The target was holo-[acyl-carrier-protein] synthase from Microbacteriaceae, the enzyme that attaches a phosphopantetheine arm to acyl carrier protein. The site was a mostly helical surface bordered by a strand and a loop, and the binder was an 88-residue, three-helix minibinder. All structures and binding effects here came from computation, not measurement.

Target sequence: MTLRVHVGTDLVTISRIDAMTVKGGRDWLESIWTAQELAYSELRPDRLATRWAAKEATIKALGLGIGRIEPIDIEIVSTSGAAPSLRLSASAERRASEMKVTSMSVSLSHERDLALAYVALLAEE

Starting binder: GRRRRRSPFGESEADRLEFLRELIEDAGDELEKADAAEALEIIELYIILLKRIARKNAGNPRVREQAERAVERLEREYRRIEREARRQ

In silico complex, binder last:
Amino acid sequence: MTLRVHVGTDLVTISRIDAMTVKGGRDWLESIWTAQELAYSELRPDRLATRWAAKEATIKALGLGIGRIEPIDIEIVSTSGAAPSLRLSASAERRASEMKVTSMSVSLSHERDLALAYVALLAEE
Amino acid sequence: GRRRRRSPFGESEADRLEFLRELIEDAGDELEKADAAEALEIIELYIILLKRIARKNAGNPRVREQAERAVERLEREYRRIEREARRQ
Repeated sequence: MTLRVHVGTDLVTISRIDAMTVKGGRDWLESIWTAQELAYSELRPDRLATRWAAKEATIKALGLGIGRIEPIDIEIVSTSGAAPSLRLSASAERRASEMKVTSMSVSLSHERDLALAYVALLAEE
Repeated sequence: GRRRRRSPFGESEADRLEFLRELIEDAGDELEKADAAEALEIIELYIILLKRIARKNAGNPRVREQAERAVERLEREYRRIEREARRQ
């Protein structure tokens, strides 16, 4: 058995995410972030932005283009005192199964007006 | 600031067309200043919003079709920029 690592990273401007939440309102927010992500984020731009970056990083790691995976199908799970983790559904989950993904890791960071996410997927060949 | 703007989704057709025009103009202004990576991000965010506007205005062809045309244009731009970025 051979294992392969698939990676994705994304960097986003926090103020851009904030401006979009103002423009799009609740309907836009709910099209991207799950109810649990919105509850955790409390509409803080840094938390919304890092979760957006994580969704984008995951899509890149899954190797699919725009429109093939919806950001809402990738949930960043936040638990007090623990590192964040990923939960996939719908087309994201199907793609991960096709790739034989066995483990997923995500790391989030932000500084000033930038949010960063790094995703690593471990998959069987 | 953080002040929420009033959503035009429940307002008159004229208000929704004006909001859409301003939104499309904002996207263009941001794209004009953006490098390739920034442009891909901007396009994705605006496409999500524009598709929402189109769906919310299914019974208003003027608003819906204008939003849909903007999505189609942005999708073409995304593909072109993405292809160029991969050559580097």

The binder's second helix lay across the target's Met20, Trp28 and Trp52, with the target's Arg16, Lys23, Asp27, Glu56 and Ile66 around them. Every swap was in the binder, and each candidate was built on and compared with the reference, the best design up to then.

Candidate 1 was R2N/L45Q/K56L. Binder Arg2 had no steady contact, Leu45 sat against target Arg16, Ile17, Met20, Trp28 and Trp52, and Lys56 paired with target Asp27. With these swaps, the binder was predicted to bind much as before, so the reference stayed. Gln45 kept much of the packing and hydrogen-bonded to target Arg16 and Trp28, perhaps offsetting the lost salt bridge.

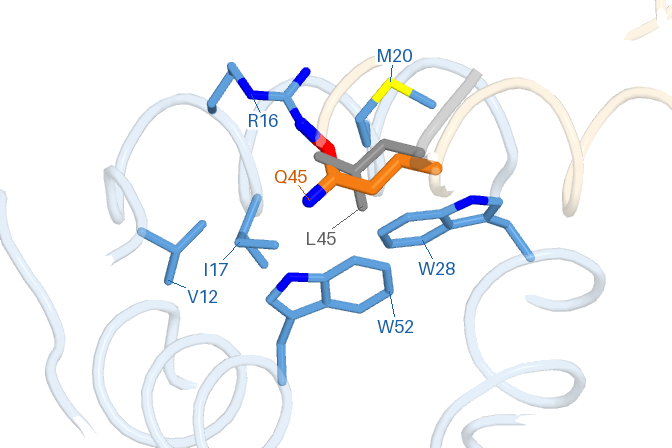
L45Q near target Arg16, Met20, Trp28 and Trp52, with the old side chain gray, the new one orange and target residues blue. Here and below, any dashes link polar atoms that lie close in one sampled model; the discussion ignores those that don't recur across predictions.

Candidate 2 carried R52F alone. Binder Arg52 had rested on target Asp27 and Ser31. Once this swap was made, the modelled interaction strengthened, and the candidate became the reference. Phe52 kept both neighbors and added target Trp28, probably because a flat, nonpolar ring suited the tryptophan's surface.

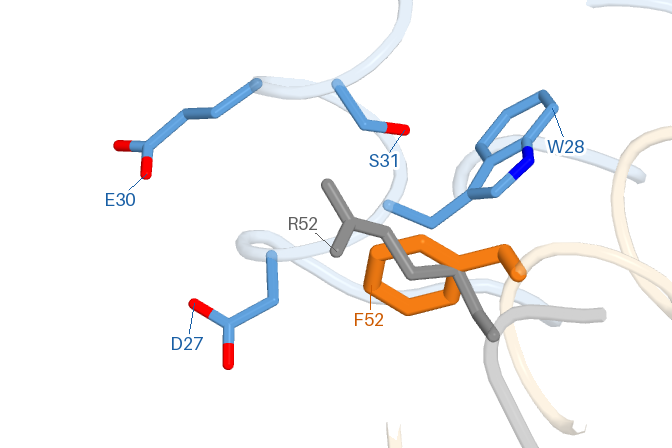
R52F beside target Asp27, Trp28 and Ser31.

Candidate 3 combined L23I/L49E/F52Y. Binder Leu23 had grazed target Lys23, Leu49 had covered target Met20, Gly24 and Trp28, and Phe52 had lain on target Asp27, Trp28 and Ser31. As a result of these swaps, predicted affinity fell sharply. The pose shifted, Glu49 made only glancing contacts, and Tyr52 lost target Ser31. A charge on that greasy patch was the likeliest culprit.

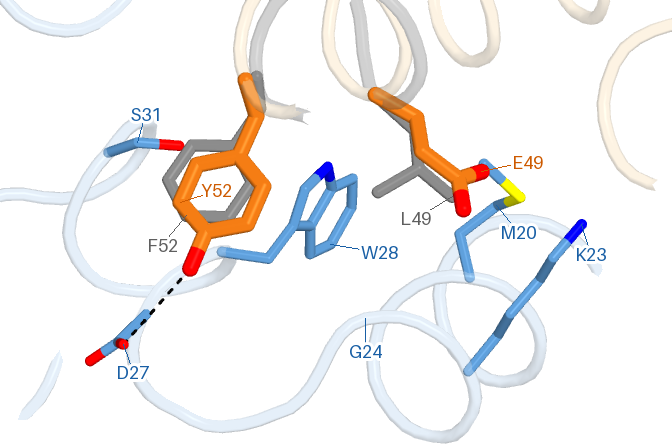
F52Y and L49E near target Met20, Gly24, Asp27 and Trp28.

Candidate 4 made the single swap L49V, at the binder leucine lying on target Met20, Gly24 and Trp28. Engineered into the reference, it greatly loosened predicted binding. Val49 still touched the methionine and tryptophan but missed the glycine. Glycine leaves a hollow on a helix surface, and valine was probably too short to fill it.

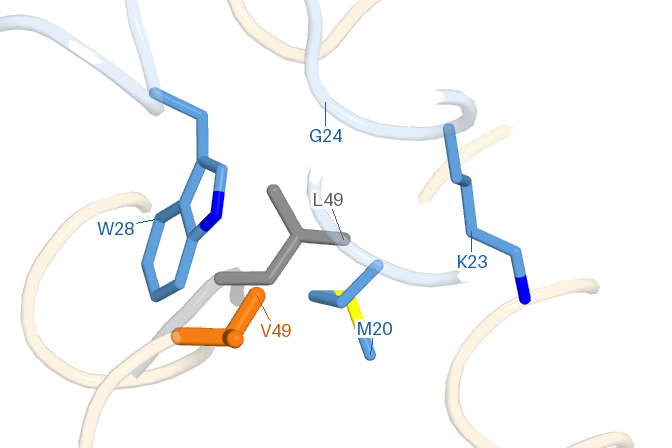
L49V with target Met20, Gly24 and Trp28.

Candidate 5 was E38Y/L45M/Y78V. Binder Glu38 had formed a salt bridge with target Arg16, Leu45 had touched target Arg16, Ile17, Met20 and Trp52, and Tyr78 had leaned on target Ile66. If these swaps were made, the model said, binding would be far worse. Met45 and Val78 kept their partners, while Tyr38 only brushed the target. The lost charge pair was the visible change, though it was not isolated.

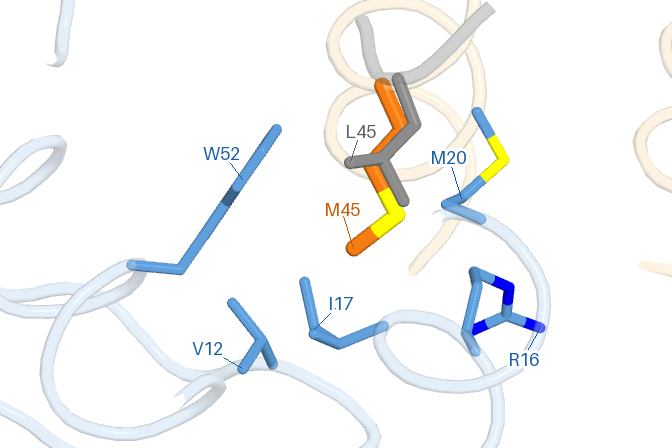
L45M among target Arg16, Ile17, Met20 and Trp52.

Candidate 6 paired I47M/I48K. Binder Ile47 had just reached target Ile66, and Ile48 had sat against target Trp28 and Trp52. The thing to know about this pair was that it left the predicted interaction about the same, so it was not kept. Met47 settled on target Ile66, while Lys48 lay along target Trp52 and Pro71 and paired with target Glu56. That salt bridge may have paid for bringing a charge in.

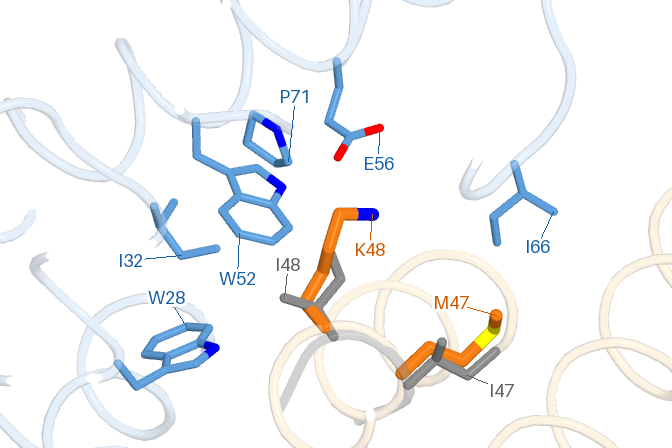
I48K and I47M near target Trp52, Glu56, Ile66 and Pro71.

Candidate 7 tried F9Y/L23V/E30L. Binder Phe9 had no lasting contact, Leu23 had skimmed target Lys23, and Glu30 had paired with target Arg16. Carrying these swaps, the binder was expected to bind much less readily. Tyr9 hydrogen-bonded to the backbone of target Gly24 and Val23 met target Lys23, but Leu30 could not replace the salt bridge. Binder Glu41 also lost a hydrogen bond to target Thr13, and those losses may have outweighed the gains.

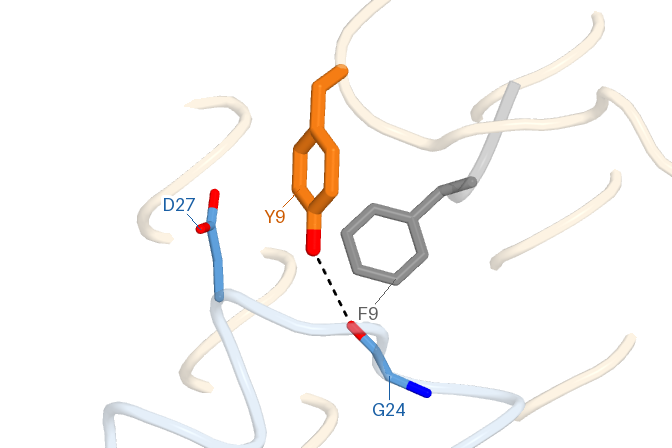
F9Y near target Gly24 and Asp27, with the old binder laid onto the new pose.

Candidate 8 was E44R/F52E. Binder Glu44 had touched target Ile66 and sat near the like-charged target Glu56, while Phe52 had covered target Asp27, Trp28 and Ser31. Once both swaps were in, the computed interaction was roughly preserved, and the reference stood. Arg44 formed a salt bridge with target Glu56, but Glu52 landed beside target Asp27. Relieving one repulsion while creating another could have cancelled out.

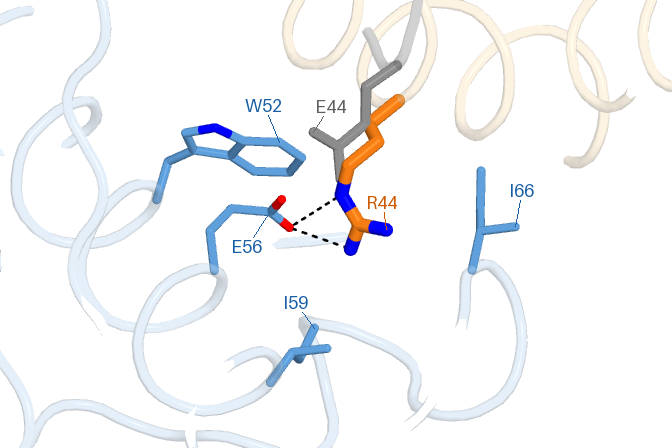
E44R near target Trp52, Glu56 and Ile66.

Candidate 9 brought E38I/K56R. Binder Glu38 had paired with target Arg16, and Lys56 had hardly reached target Asp27. With these swaps, predicted affinity decreased steeply. Ile38 only grazed the arginine, while binder Arg56 and Arg55 gained salt bridges to target Asp27 and Glu70. Those evidently did not compensate, which hinted again that an acid near target Arg16 was useful.

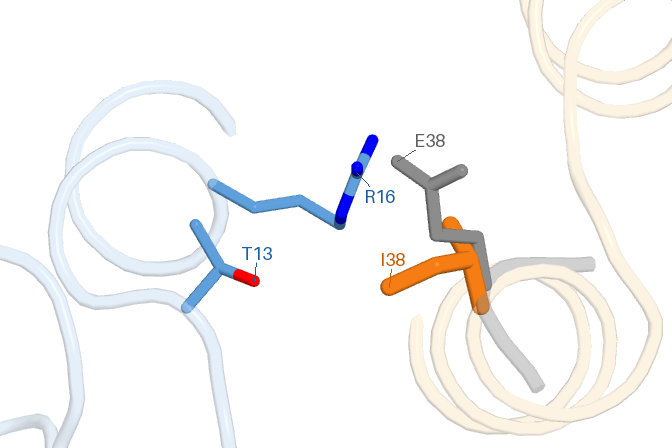
E38I beside target Thr13 and Arg16.

Candidate 10 was E44D/L49A/F52L. Binder Glu44 had neighbored target Glu56 and Ile66, Leu49 target Met20, Gly24 and Trp28, and Phe52 target Asp27, Trp28 and Ser31. Built into the reference, the trio loosened modelled binding severely. Asp44 kept the charge repulsion, Leu52 lost target Asp27, and Ala49 scarcely reached the surface. Given L49V, shrinking position 49 was probably enough to explain it.

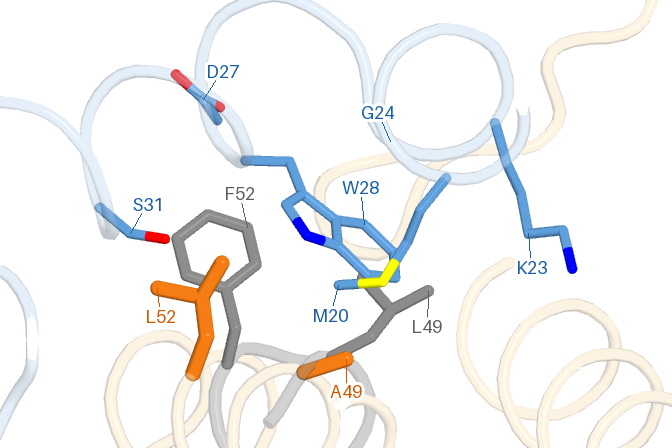
F52L and L49A near target Met20, Gly24, Trp28 and Ser31.

Candidate 11 combined F19Y/E38K/Y78H. Binder Phe19 had brushed target Lys23, Glu38 had paired with target Arg16, and Tyr78 had rested on target Ile66. If all three were changed, the prediction ran, the binder would bind far worse. Tyr19 gained a hydrogen bond to the backbone of target Lys23, but Lys38 lost contact and His78 nearly did. Reversing the charge beside an arginine and thinning the cover on the isoleucine could both have contributed.

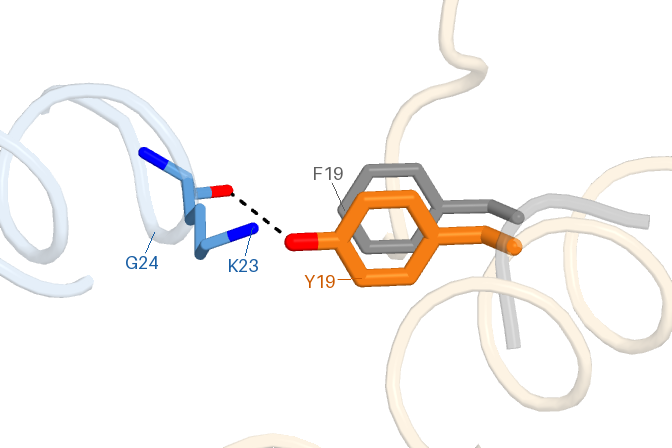
F19Y beside target Lys23 and Gly24.

Candidate 12 was E38Y/I42E/Y46I. Binder Glu38 and Ile42 had both engaged target Arg16, and Tyr46 had lain on target Met20 and Lys23. The main point about this set was that it greatly weakened the predicted interaction. Glu42 took over the salt bridge, but Ile46 lost target Lys23 and binder Glu41 lost its hydrogen bonds to target Thr13. Apparently, simply moving the acid was not enough.

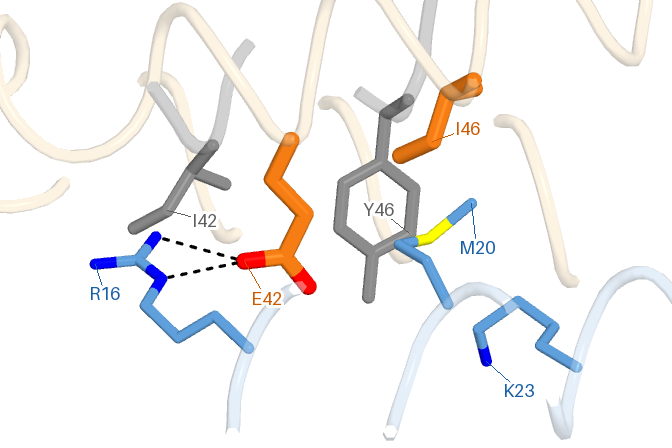
I42E and Y46I with target Arg16, Met20 and Lys23.

Candidate 13 tried F9S/I48S/R87A. Binder Phe9 and Arg87 had no steady contacts, while Ile48 had pressed on target Trp28 and Trp52. So modified, the binder was predicted to bind more readily, and it became the reference. Ser48 hydrogen-bonded to target Trp28 and still touched target Trp52, and binder Ile47 settled onto target Ile66. A small polar residue plausibly fitted better there, although the two swaps outside the interface could also have helped.

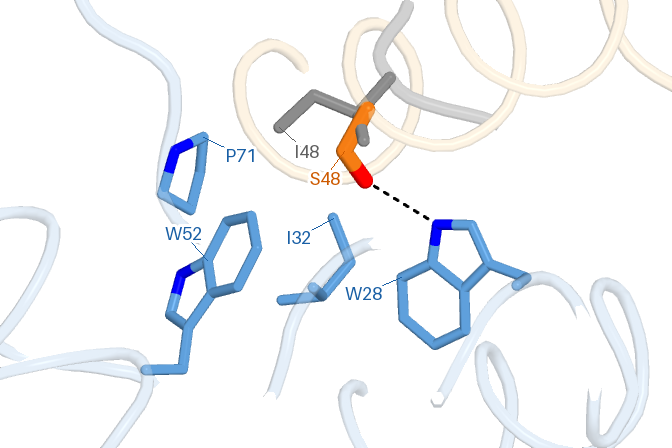
I48S near target Trp28, Ile32 and Trp52.

Candidate 14 paired E44P/E75I. Binder Glu44 now sat close to two target acids, Asp10 and Glu56, and Glu75 lay on target Ile66. Once these swaps were made, the modelled interaction strengthened, making this the reference. Pro44 touched the target only lightly but removed the repulsion, and Ile75 gave target Ile66 a nonpolar partner; either could have helped. Binder Lys51 gained a hydrogen bond to the backbone of target Gly67, and Arg55 paired with target Glu70. Binder Glu38 lost its salt bridge, so that pair was not indispensable.

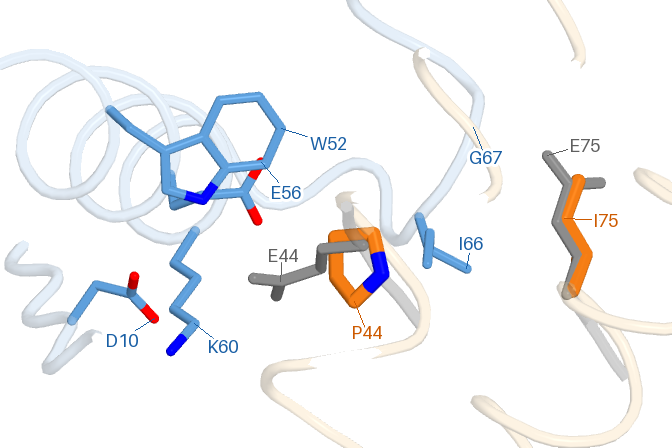
E44P and E75I near target Asp10, Glu56 and Ile66.

Candidate 15 was F52A/R55F. Binder Phe52 had lain on target Asp27, Trp28 and Ser31, and Arg55 had paired with target Glu70. After these swaps, predicted affinity held, and the reference was unchanged. Ala52 made only light contact and Phe55 nothing steady. New packing by binder Leu45, Ser48 and Lys56 may have compensated, but the contacts did not fully explain the tolerance.

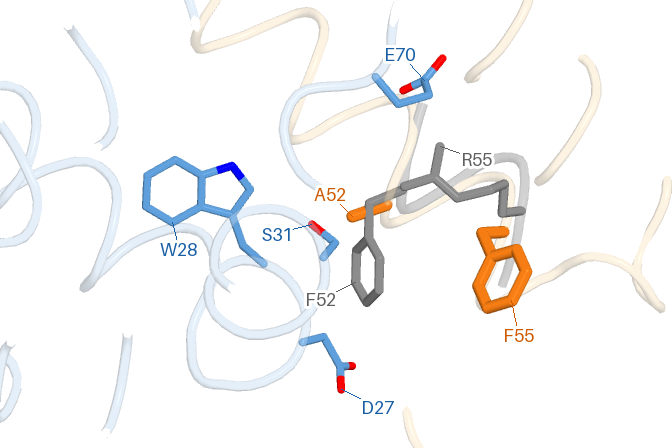
F52A and R55F near target Trp28, Ser31 and Glu70.

Candidate 16 combined I42W/S48Y. Binder Ile42 had rested on target Arg16, and Ser48 had hydrogen-bonded to target Trp28 and touched target Trp52. Introduced into the reference, the pair loosened predicted binding. Trp42 stayed on the arginine, and Tyr48 reached target Ile32, Pro71 and the backbone of Ile69. However, the Trp28 bond disappeared, as did binder Glu30's salt bridge to target Arg16, possibly costing more than the added bulk returned.

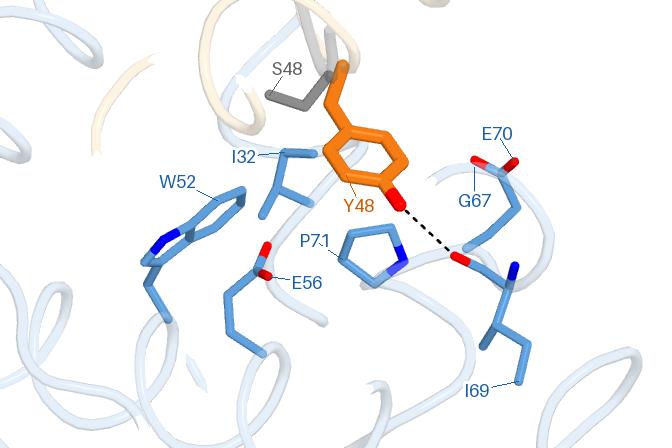
S48Y among target Ile32, Trp52, Ile69 and Pro71.

Candidate 17 was L45Y/S48F/Y78R. Binder Leu45 had contacted target Arg16, Ile17, Met20 and Trp52, Ser48 the two target tryptophans, and Tyr78 target Ile66. If these swaps were made, binding was expected to be far worse. Tyr45 lost target Arg16 and Ile17, Phe48 traded the hydrogen bond for packing, and Arg78 paired with target Glu56 but approached target Lys60. Binder Leu49 also left target Gly24, suggesting that the two new rings crowded the helix.

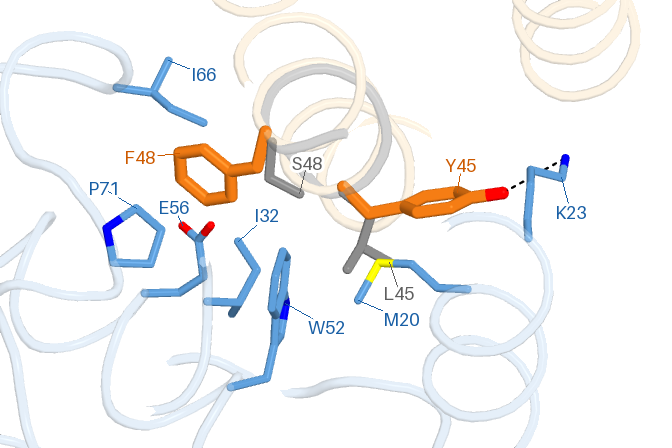
S48F and L45Y near target Met20, Ile32, Trp52 and Pro71.

Candidate 18 tried E18A/D35N/R79E. Binder Glu18 and Asp35 had no steady contacts, and Arg79 had only skimmed target Ile66. What mattered about this set was that it left the computed interaction essentially alone, so it was not adopted. The contacts stayed the same, presumably because all three positions were peripheral.

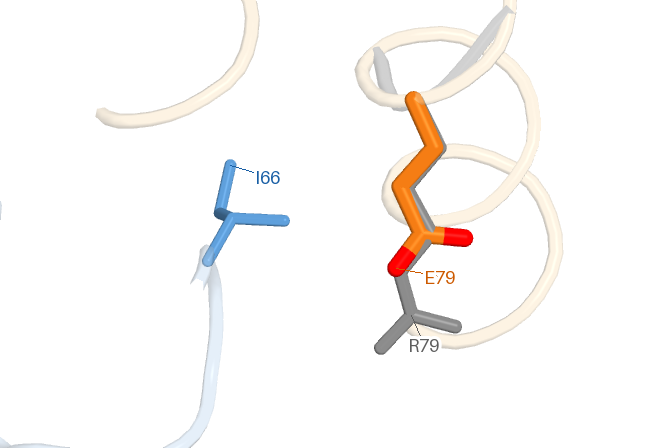
R79E beside target Ile66.

Candidate 19 was S48L/K51R. Binder Ser48 had bonded to target Trp28 and touched target Trp52, while Lys51 had engaged the backbone of target Gly67 and paired with target Glu70. With these swaps, the binder was predicted to bind less readily. Leu48 packed on target Ile32, Trp52 and Pro71 without the hydrogen bond, and Arg51 kept the backbone bond but lost the salt bridge. Either loss could have been responsible.

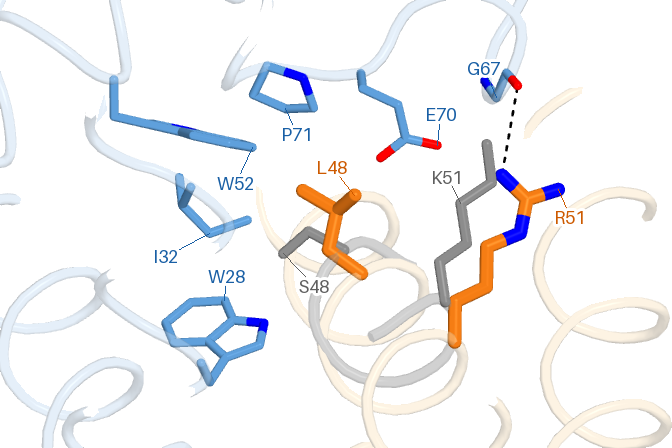
S48L and K51R near target Trp28, Trp52, Gly67 and Glu70.

The best design overall was candidate 14, carrying F9S/E44P/I48S/R52F/E75I/R87A. It was predicted to bind far better than the start, with a confidently modelled interface.

Final binder: GRRRRRSPSGESEADRLEFLRELIEDAGDELEKADAAEALEIIPLYISLLKFIARKNAGNPRVREQAERAVERLIREYRRIEREARAQ

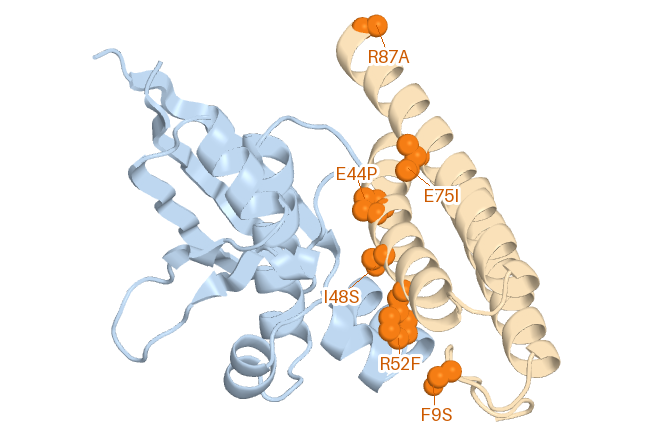
The final complex, with the target pale blue, the binder pale orange and the side chains that differ from the start as orange spheres.

The predictions favored a helix with a nonpolar center. Binder Leu49 over target Met20, Gly24 and Trp28 was the clearest requirement, since every shorter or charged replacement came with a large predicted loss. Leu45 lay beside it, though a candidate with glutamine there held level. Phe52 beat arginine against target Trp28, but was replaceable in some combinations. At position 48 the predictions leaned toward a small hydrogen-bonding serine, as candidates replacing it with leucine or an aromatic all fell back, though always alongside other swaps.

Around that center, the predictions favored binder acids facing the target's basic side: Asp26 at target Lys23, and Glu30 and Glu41 at target Arg16, with Glu41 also bonding to target Thr13. Glu38 looked worth keeping, since every candidate replacing it fared much worse. On the other side, binder Lys51 and Arg55 met target Glu70, while Ile47, Ile75 and Tyr78 covered target Ile66. The things to avoid appeared to be an acid at position 44 near target Asp10 and Glu56, bulky nonpolar residues at 48 and, above all, a shorter or charged side chain at 49.